Swapping side chains on a minibinder for a polymerase nucleotidyl transferase domain

The target, a polymerase nucleotidyl transferase domain-containing protein from Hyphomicrobiales: MTLEQALQTLRRAEAGLRAKGIVHAGIFGSTARGEQHAASDIDVIVDFDPSARITVYDYVGIKDDIAELFEQPVDVIDRQGLKPHLREPVTRDLVYAF

The starting 93-residue minibinder: PSRLRRLMERLQRIFNRLFPGILFPLPPEEAYAKDPDALIDRLRGLLRRRGLEVNIDAEDDASLFKGPDPGDPRAFADSIATAAKDTHDFLNQ

This is the structural model for those sequences.
Amino acid sequence: MTLEQALQTLRRAEAGLRAKGIVHAGIFGSTARGEQHAASDIDVIVDFDPSARITVYDYVGIKDDIAELFEQPVDVIDRQGLKPHLREPVTRDLVYAF
Amino acid sequence: PSRLRRLMERLQRIFNRLFPGILFPLPPEEAYAKDPDALIDRLRGLLRRRGLEVNIDAEDDASLFKGPDPGDPRAFADSIATAAKDTHDFLNQ
């Protein structure tokens, strides 16, 4: 799956993702760099609305929902959950869909 | 507090160090009255399947998991969240 295909998938789901408390979603990692191969997971990053009061139980459901959009292995991360020294390398590749 | 409740509290603390903005509400204390040892075994099995061996007798949260460092903090937190949801759903049903 190409970067543009992954971004379009997130954009088509924007309204549903926003309804679940996501304010931004993007692609990072090998897909964002154009270095993906058939075994690569799609790396998705999300920003939650801090007022949404997301529980860990909602979080697991949201990860499952995003994985279903792509019909292939997906890694979903909350950007706020990254350790500080990991944030810059990830965000450097990050391309927001919305 | 039951042994299962204390284990869930430890998972809550560990998870929230990685994801401080995500709420981790625990079921009320009376929910833990059902056969907690069986649920502990279930929870340990779920985590073991994801490569995480729980040291139930650990004295602090840093020692809760045996074996090599998980390496990927996101996959680690994912495993905790998934196991916690399974236990939570069982306790509420």

The site centers on the target's helical Val56, Tyr57, Tyr59, Val60 and Lys63, flanked by its Arg53–Thr55 loop, Asp75–Asp78 strand and Lys83. The binder meets it mainly with the loop after its first helix and with its fourth helix. All structures here are modeled, so read every binding effect as a prediction rather than a measurement.

Each mutant is built from and compared with the incumbent, the best design so far. Swapped residues always belong to the binder.

Phe24Leu, Arg74His and Asp78Glu: does the prediction say keep, cut, or indifferent? Phe24 rests on target Val56, while Arg74 and Asp78 form salt bridges to target Asp75 and Lys63. Cut; predicted binding worsens greatly. No reliable pose emerges, so the damage cannot be traced to one swap.

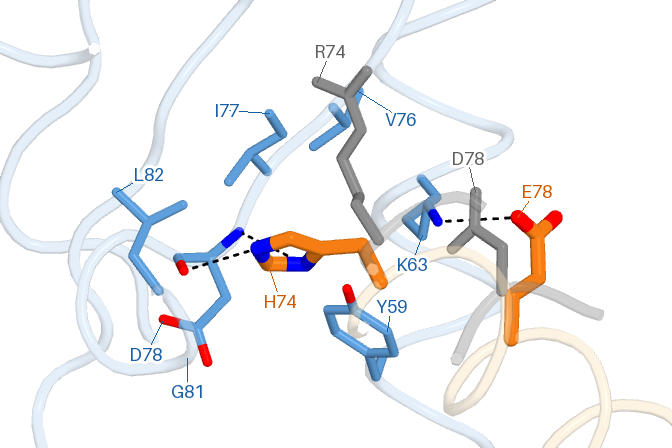
Arg74His and Asp78Glu near target Tyr59, Lys63 and Ile77, with old side chains gray, new ones orange and target residues blue. The close-ups each come from a single predicted structure, whose polar contacts are dashed; the discussion ignores those that don't recur across predictions.

Gly21Asn and Pro73Glu: keep or toss, going by modeled binding? Gly21 in the loop grazes target Ile54, and Pro73 in the fourth helix grazes target Lys83. Keep; predicted binding improves, and both swaps carry forward. Glu73 makes a salt bridge with that lysine, while Asn21 brushes target Phe48, Gln80 and their neighbors. The charge pair may help, but the credit cannot be divided.

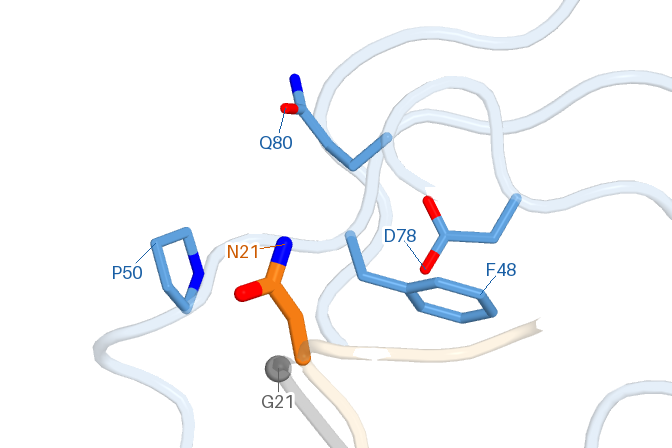
Gly21Asn beside target Phe48, Pro50, Asp78 and Gln80.

Is the binder with Phe24Ile and His88Phe predicted to be weaker or stronger? Phe24 lies against target Val56, and His88, in the fourth helix, against target Tyr57. Much weaker, with no dependable pose. Both mutants that trade the Phe24 ring for an aliphatic chain lose their pose, suggesting that the ring matters, though neither tests it alone.

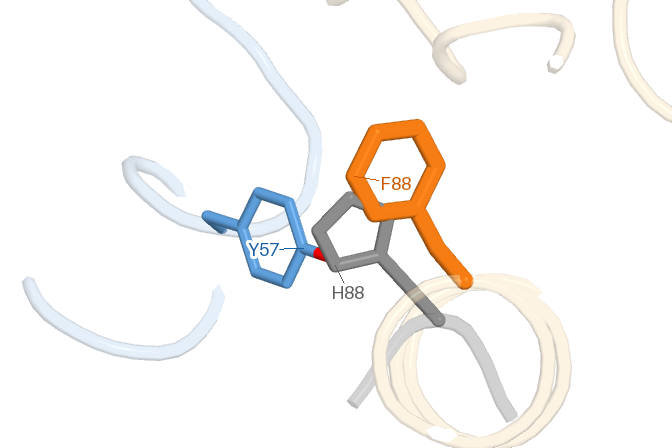
His88Phe beside target Tyr57.

Does modeled binding survive Phe19Met and Pro28Glu intact? Both are loop positions: Phe19 sits against target Phe48, Tyr59 and Asp78, while Pro28 has no lasting contact. Yes, and it improves, making this the incumbent. Met19 retains only target Tyr59, Glu28 stays clear, and binder Phe24 picks up target Tyr57. Flexible methionine may let the loop settle, but the contacts do not clearly explain the gain.

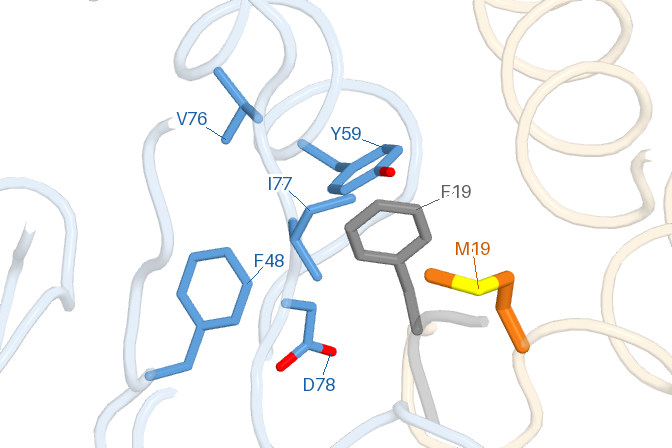
Phe19Met among target Phe48, Tyr59 and Asp78.

What is your call on Gly45Ala, Leu47Trp and Arg74His: keep, cut, or indifferent? The first two sit in the third helix, off the interface. Arg74 pairs with target Asp75 and leans on Ile77, but lies near the target's positive Lys63. Keep; predicted binding improves, and all three join the incumbent.

His74 hydrogen-bonds to target Asp75 and the Val76 backbone, still touching Ile77, and binder Met8 reaches target Tyr57. Relief from charge repulsion is plausible, though Ala45 and Trp47 could help through the fold. Histidine's success here suggests that the first mutant suffered from its other swaps.

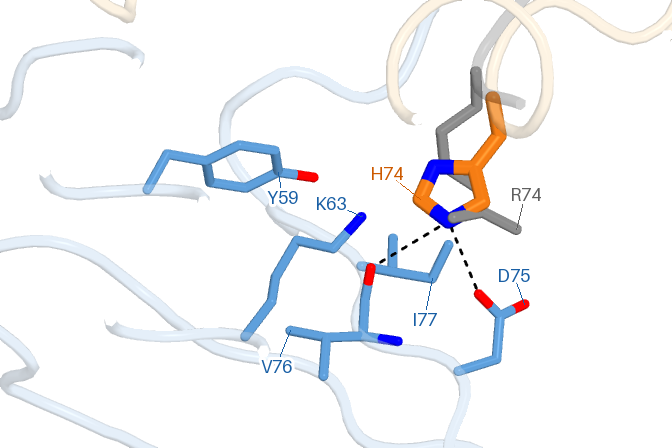
Arg74His near target Lys63, Asp75, Val76 and Ile77.

Leu23Pro and Ser63Ala: would the prediction keep or toss them? Leu23 nestles against target Arg53 and Thr55 and makes backbone hydrogen bonds with target Ile54 and Val56. Binder Ser63 is in a loop off the interface. Toss; predicted binding worsens sharply. Pro23 loses the packing and the Ile54 bond, as might be expected of a residue with no backbone NH to donate.

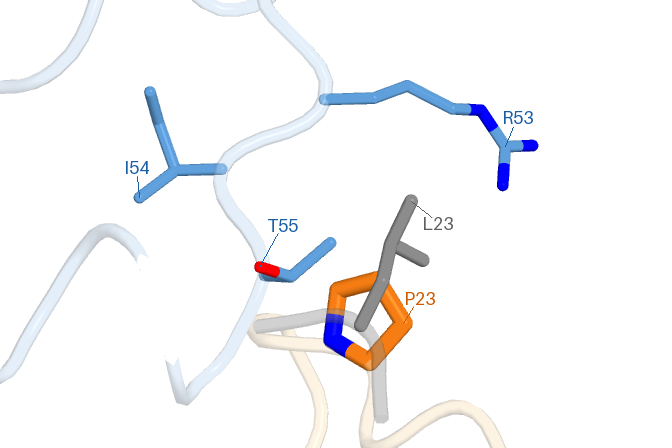
Leu23Pro against target Arg53, Ile54 and Thr55.

Weaker or stronger in the model: the binder with Arg17Lys, Leu18Val and Leu23Phe? Arg17 and Leu18, in the first helix, have no steady target partners, while Leu23 holds the target's loop. Weaker. Phe23 preserves leucine's packing and backbone bonds, so the contacts leave this unexplained. Valine's poor fit to helices is one possibility.

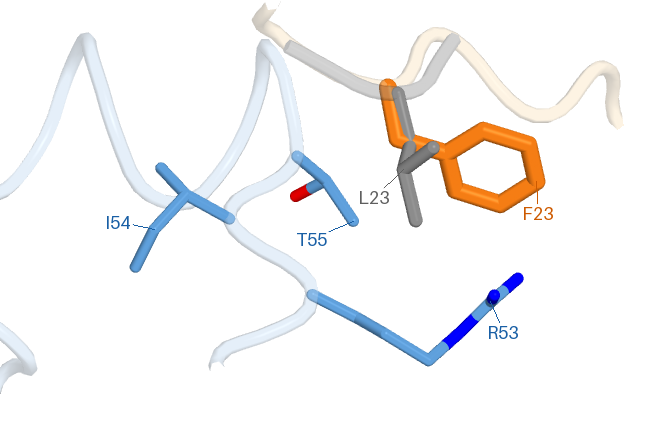
Leu23Phe against target Arg53, Ile54 and Thr55.

Does predicted binding come through Leu26Tyr and Lys85Arg intact? Leu26 in the loop skims target Tyr57, and Lys85 in the fourth helix lies across target Tyr57 and Val60. No, it weakens greatly. Arg85 gains a salt bridge to target Asp64 but leaves Tyr57, as do Tyr26 and binder Met8. Binder Pro25 also loses its backbone hydrogen bond to that tyrosine. The new charge pair apparently cannot repay these losses.

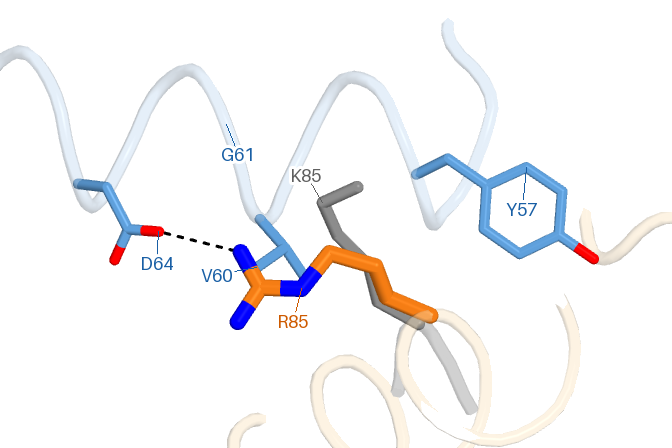
Lys85Arg near target Tyr57, Val60 and Asp64.

Make a prediction for Ile22Trp, Asp78Trp and Lys85Trp: keep, cut, or indifferent? Ile22 fits against target Thr55, Val56 and Tyr59, binder Asp78 bonds to target Tyr59 and Lys63, and Lys85 covers target Tyr57 and Val60. Cut; modeled binding is far worse, without a trustworthy pose. Three bulky rings probably crowd the interface, and a salt bridge is forfeited too.

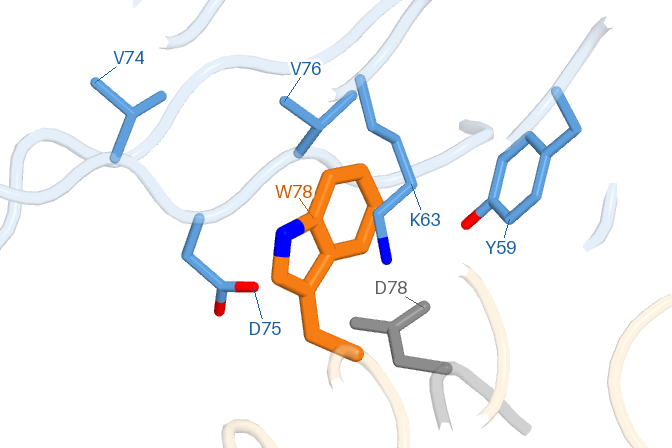
Asp78Trp near target Tyr59, Lys63 and Asp75, overlaid on the earlier design's pose.

Keep or toss, for predicted binding: Ile22Asp and Glu73Asn? Ile22 packs against target Thr55, Val56 and Tyr59, while Glu73 now only grazes target Lys83. Toss; predicted binding falls steeply, and the model finds no convincing pose. Pushing a charge into a largely hydrophobic contact is the likelier cause.

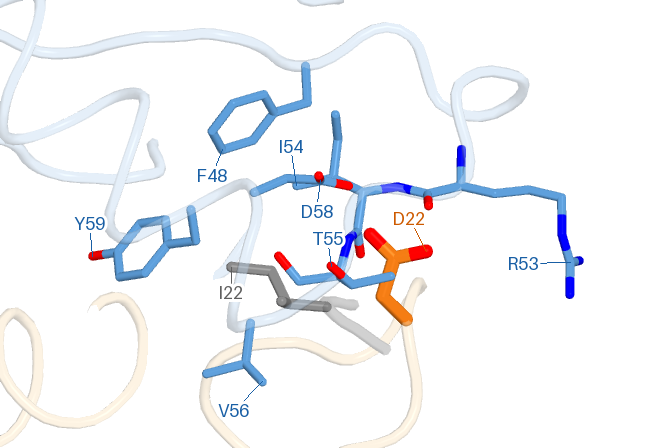
Ile22Asp near target Thr55, Val56 and Tyr59, overlaid on the earlier design's pose.

With Glu73Leu and His88Arg, is expected binding weaker or stronger? Glu73 lightly touches target Lys83, and His88 rests on target Tyr57. Weaker. Arg88 still reaches the tyrosine, but Leu73 has no partner, and binder Asp72 comes close to the like-charged target Asp75. Less favorable charges may outweigh the hydrogen bonds gained elsewhere.

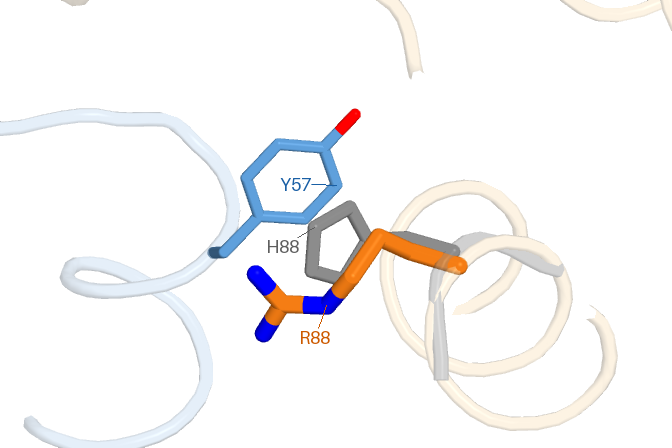
His88Arg beside target Tyr57.

Does binding, as modeled, survive Leu26Val and Glu73Arg intact? The old residues just brush target Tyr57 and Lys83, respectively. No, it weakens severely. Neither replacement holds a contact, and target Tyr57 again loses binder Met8 and the bond from binder Pro25. Both Leu26 mutants share that pattern, so leucine may brace the loop. Arg73 also puts a positive charge near a target lysine.

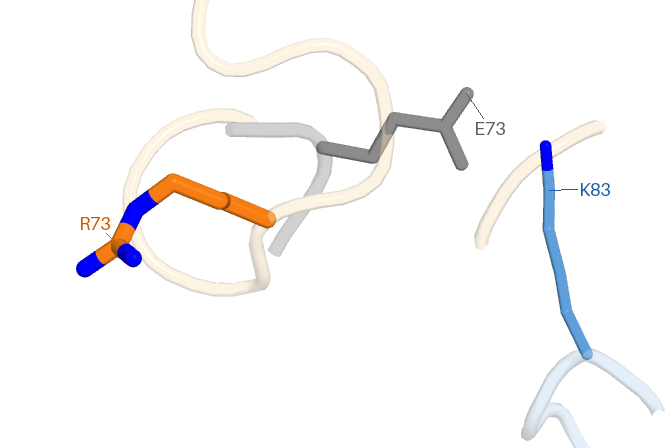
Glu73Arg near target Lys83.

Your call on Glu73Gln and Lys85Tyr: keep, cut, or indifferent? Glu73 sits at the edge of target Lys83, and Lys85 spans target Tyr57 and Val60. Cut; predicted binding worsens. Both replacements retain those contacts, but binder Met8 leaves target Tyr57 and binder His74 loses its bond to target Asp75. Losing the negative charge at position 73 may contribute.

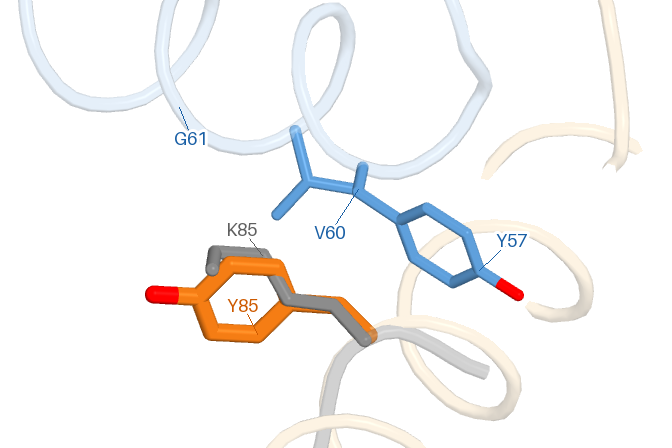
Lys85Tyr beside target Tyr57, Val60 and Gly61.

Gln12Arg, Ser63Ala and Asp86Val: keep or toss, by the prediction? They sit in the first helix, a loop and the fourth helix, none steadily touching the target. Either; predicted binding is about the same, and the incumbent stays. The new side chains remain off the interface, although binder Arg50 gains a salt bridge to target Asp64. Ser63Ala seems tolerable, which points to proline in the earlier Leu23Pro mutant.

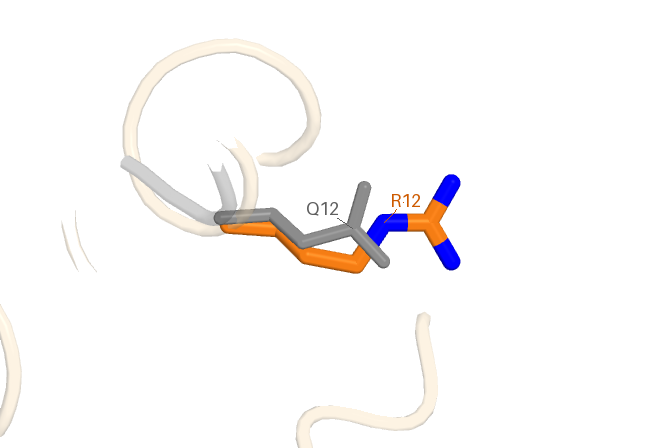
Gln12Arg, with no target residue near enough to draw.

Weaker or stronger, as computed: the binder with Met19Glu and His88Tyr? Met19 leans on target Tyr59, and His88 on target Tyr57. Far weaker. Glu19 hydrogen-bonds to Tyr59 but approaches the target's negative Asp78. Tyr88 loses Tyr57, and binder His74 gives up its bonds to the target strand. Repulsion and lost contacts could both be responsible.

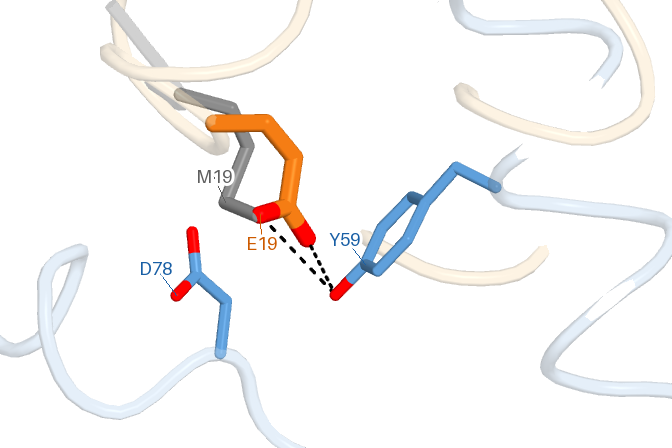
Met19Glu near target Tyr59 and Asp78.

Do Ile22Leu and Lys85Ile leave predicted binding intact? Ile22 contacts target Thr55, Val56 and Tyr59, and Lys85 contacts target Tyr57 and Val60. No, it weakens greatly. Ile85 keeps both partners, but Leu22 shifts from Thr55 and Val56 toward target Phe48 and Ile54, and several contacts elsewhere disappear. Side-chain shape, beyond simple greasiness, seems to matter at position 22.

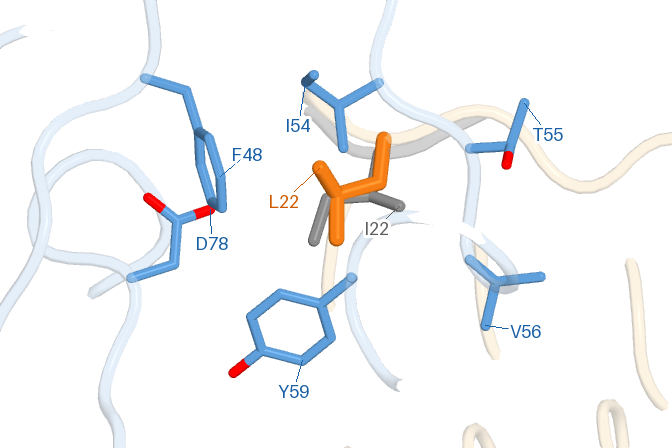
Ile22Leu among target Phe48, Ile54, Thr55, Val56 and Tyr59.

Give me a call on Asn21Gly, Leu23Pro and Ala33Glu: keep, cut, or indifferent? Asn21 now hydrogen-bonds to the backbone of target Gln80, Leu23 pairs with the backbones of target Ile54 and Val56, and Ala33 sits clear in the second helix. Cut; predicted binding worsens. Gly21 loses its bond, Glu33 finds no partner, and Pro23 again drops target Ile54, though it still touches Thr55. The missing hydrogen bonds are the likely cost.

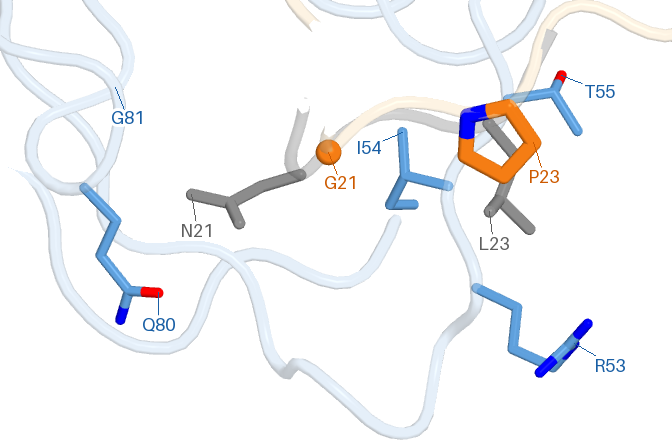
Leu23Pro and Asn21Gly near target Arg53, Ile54, Thr55 and Gln80.

The best design overall carries Phe19Met, Gly21Asn, Pro28Glu, Gly45Ala, Leu47Trp, Pro73Glu and Arg74His. It is predicted to bind far better than the start, with a confidently modeled interface.

Its sequence: PSRLRRLMERLQRIFNRLMPNILFPLPEEEAYAKDPDALIDRLRALWRRRGLEVNIDAEDDASLFKGPDPGDEHAFADSIATAAKDTHDFLNQ

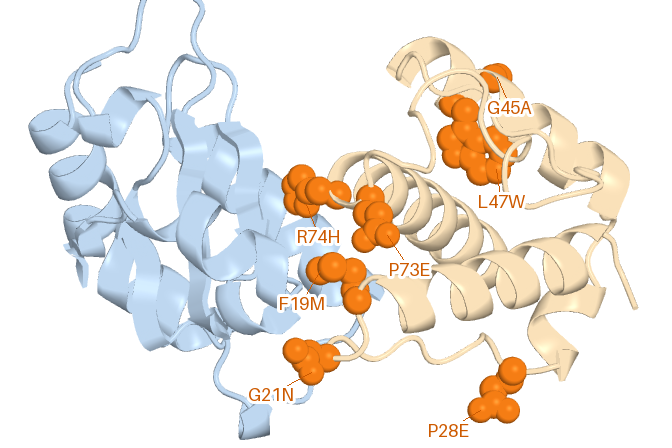
The final complex, with the target pale blue, the binder pale orange and side chains that differ from the start as orange spheres.

What does this target want? Every mutant combines swaps, so each preference is an inference. The predictions favor a binder loop with isoleucine at 22 against target Thr55, Val56 and Tyr59, leucine at 23 pairing its backbone with target Ile54 and Val56, and phenylalanine at 24 on Val56. Uncharged Met19 and hydrogen-bonding Asn21 support that loop. Target Tyr57 is best surrounded by binder Met8, Pro25, Lys85 and His88, with Leu26 nearby.

Along the binder's fourth helix, the predictions favor polar partners: Glu73 near target Lys83, His74 bonding to target Asp75 and Val76, and Asp78 pairing with target Lys63. They disfavor proline at 23, acids at 19 or 22, crowding with tryptophans, and new salt bridges gained at the expense of packing on target Tyr57.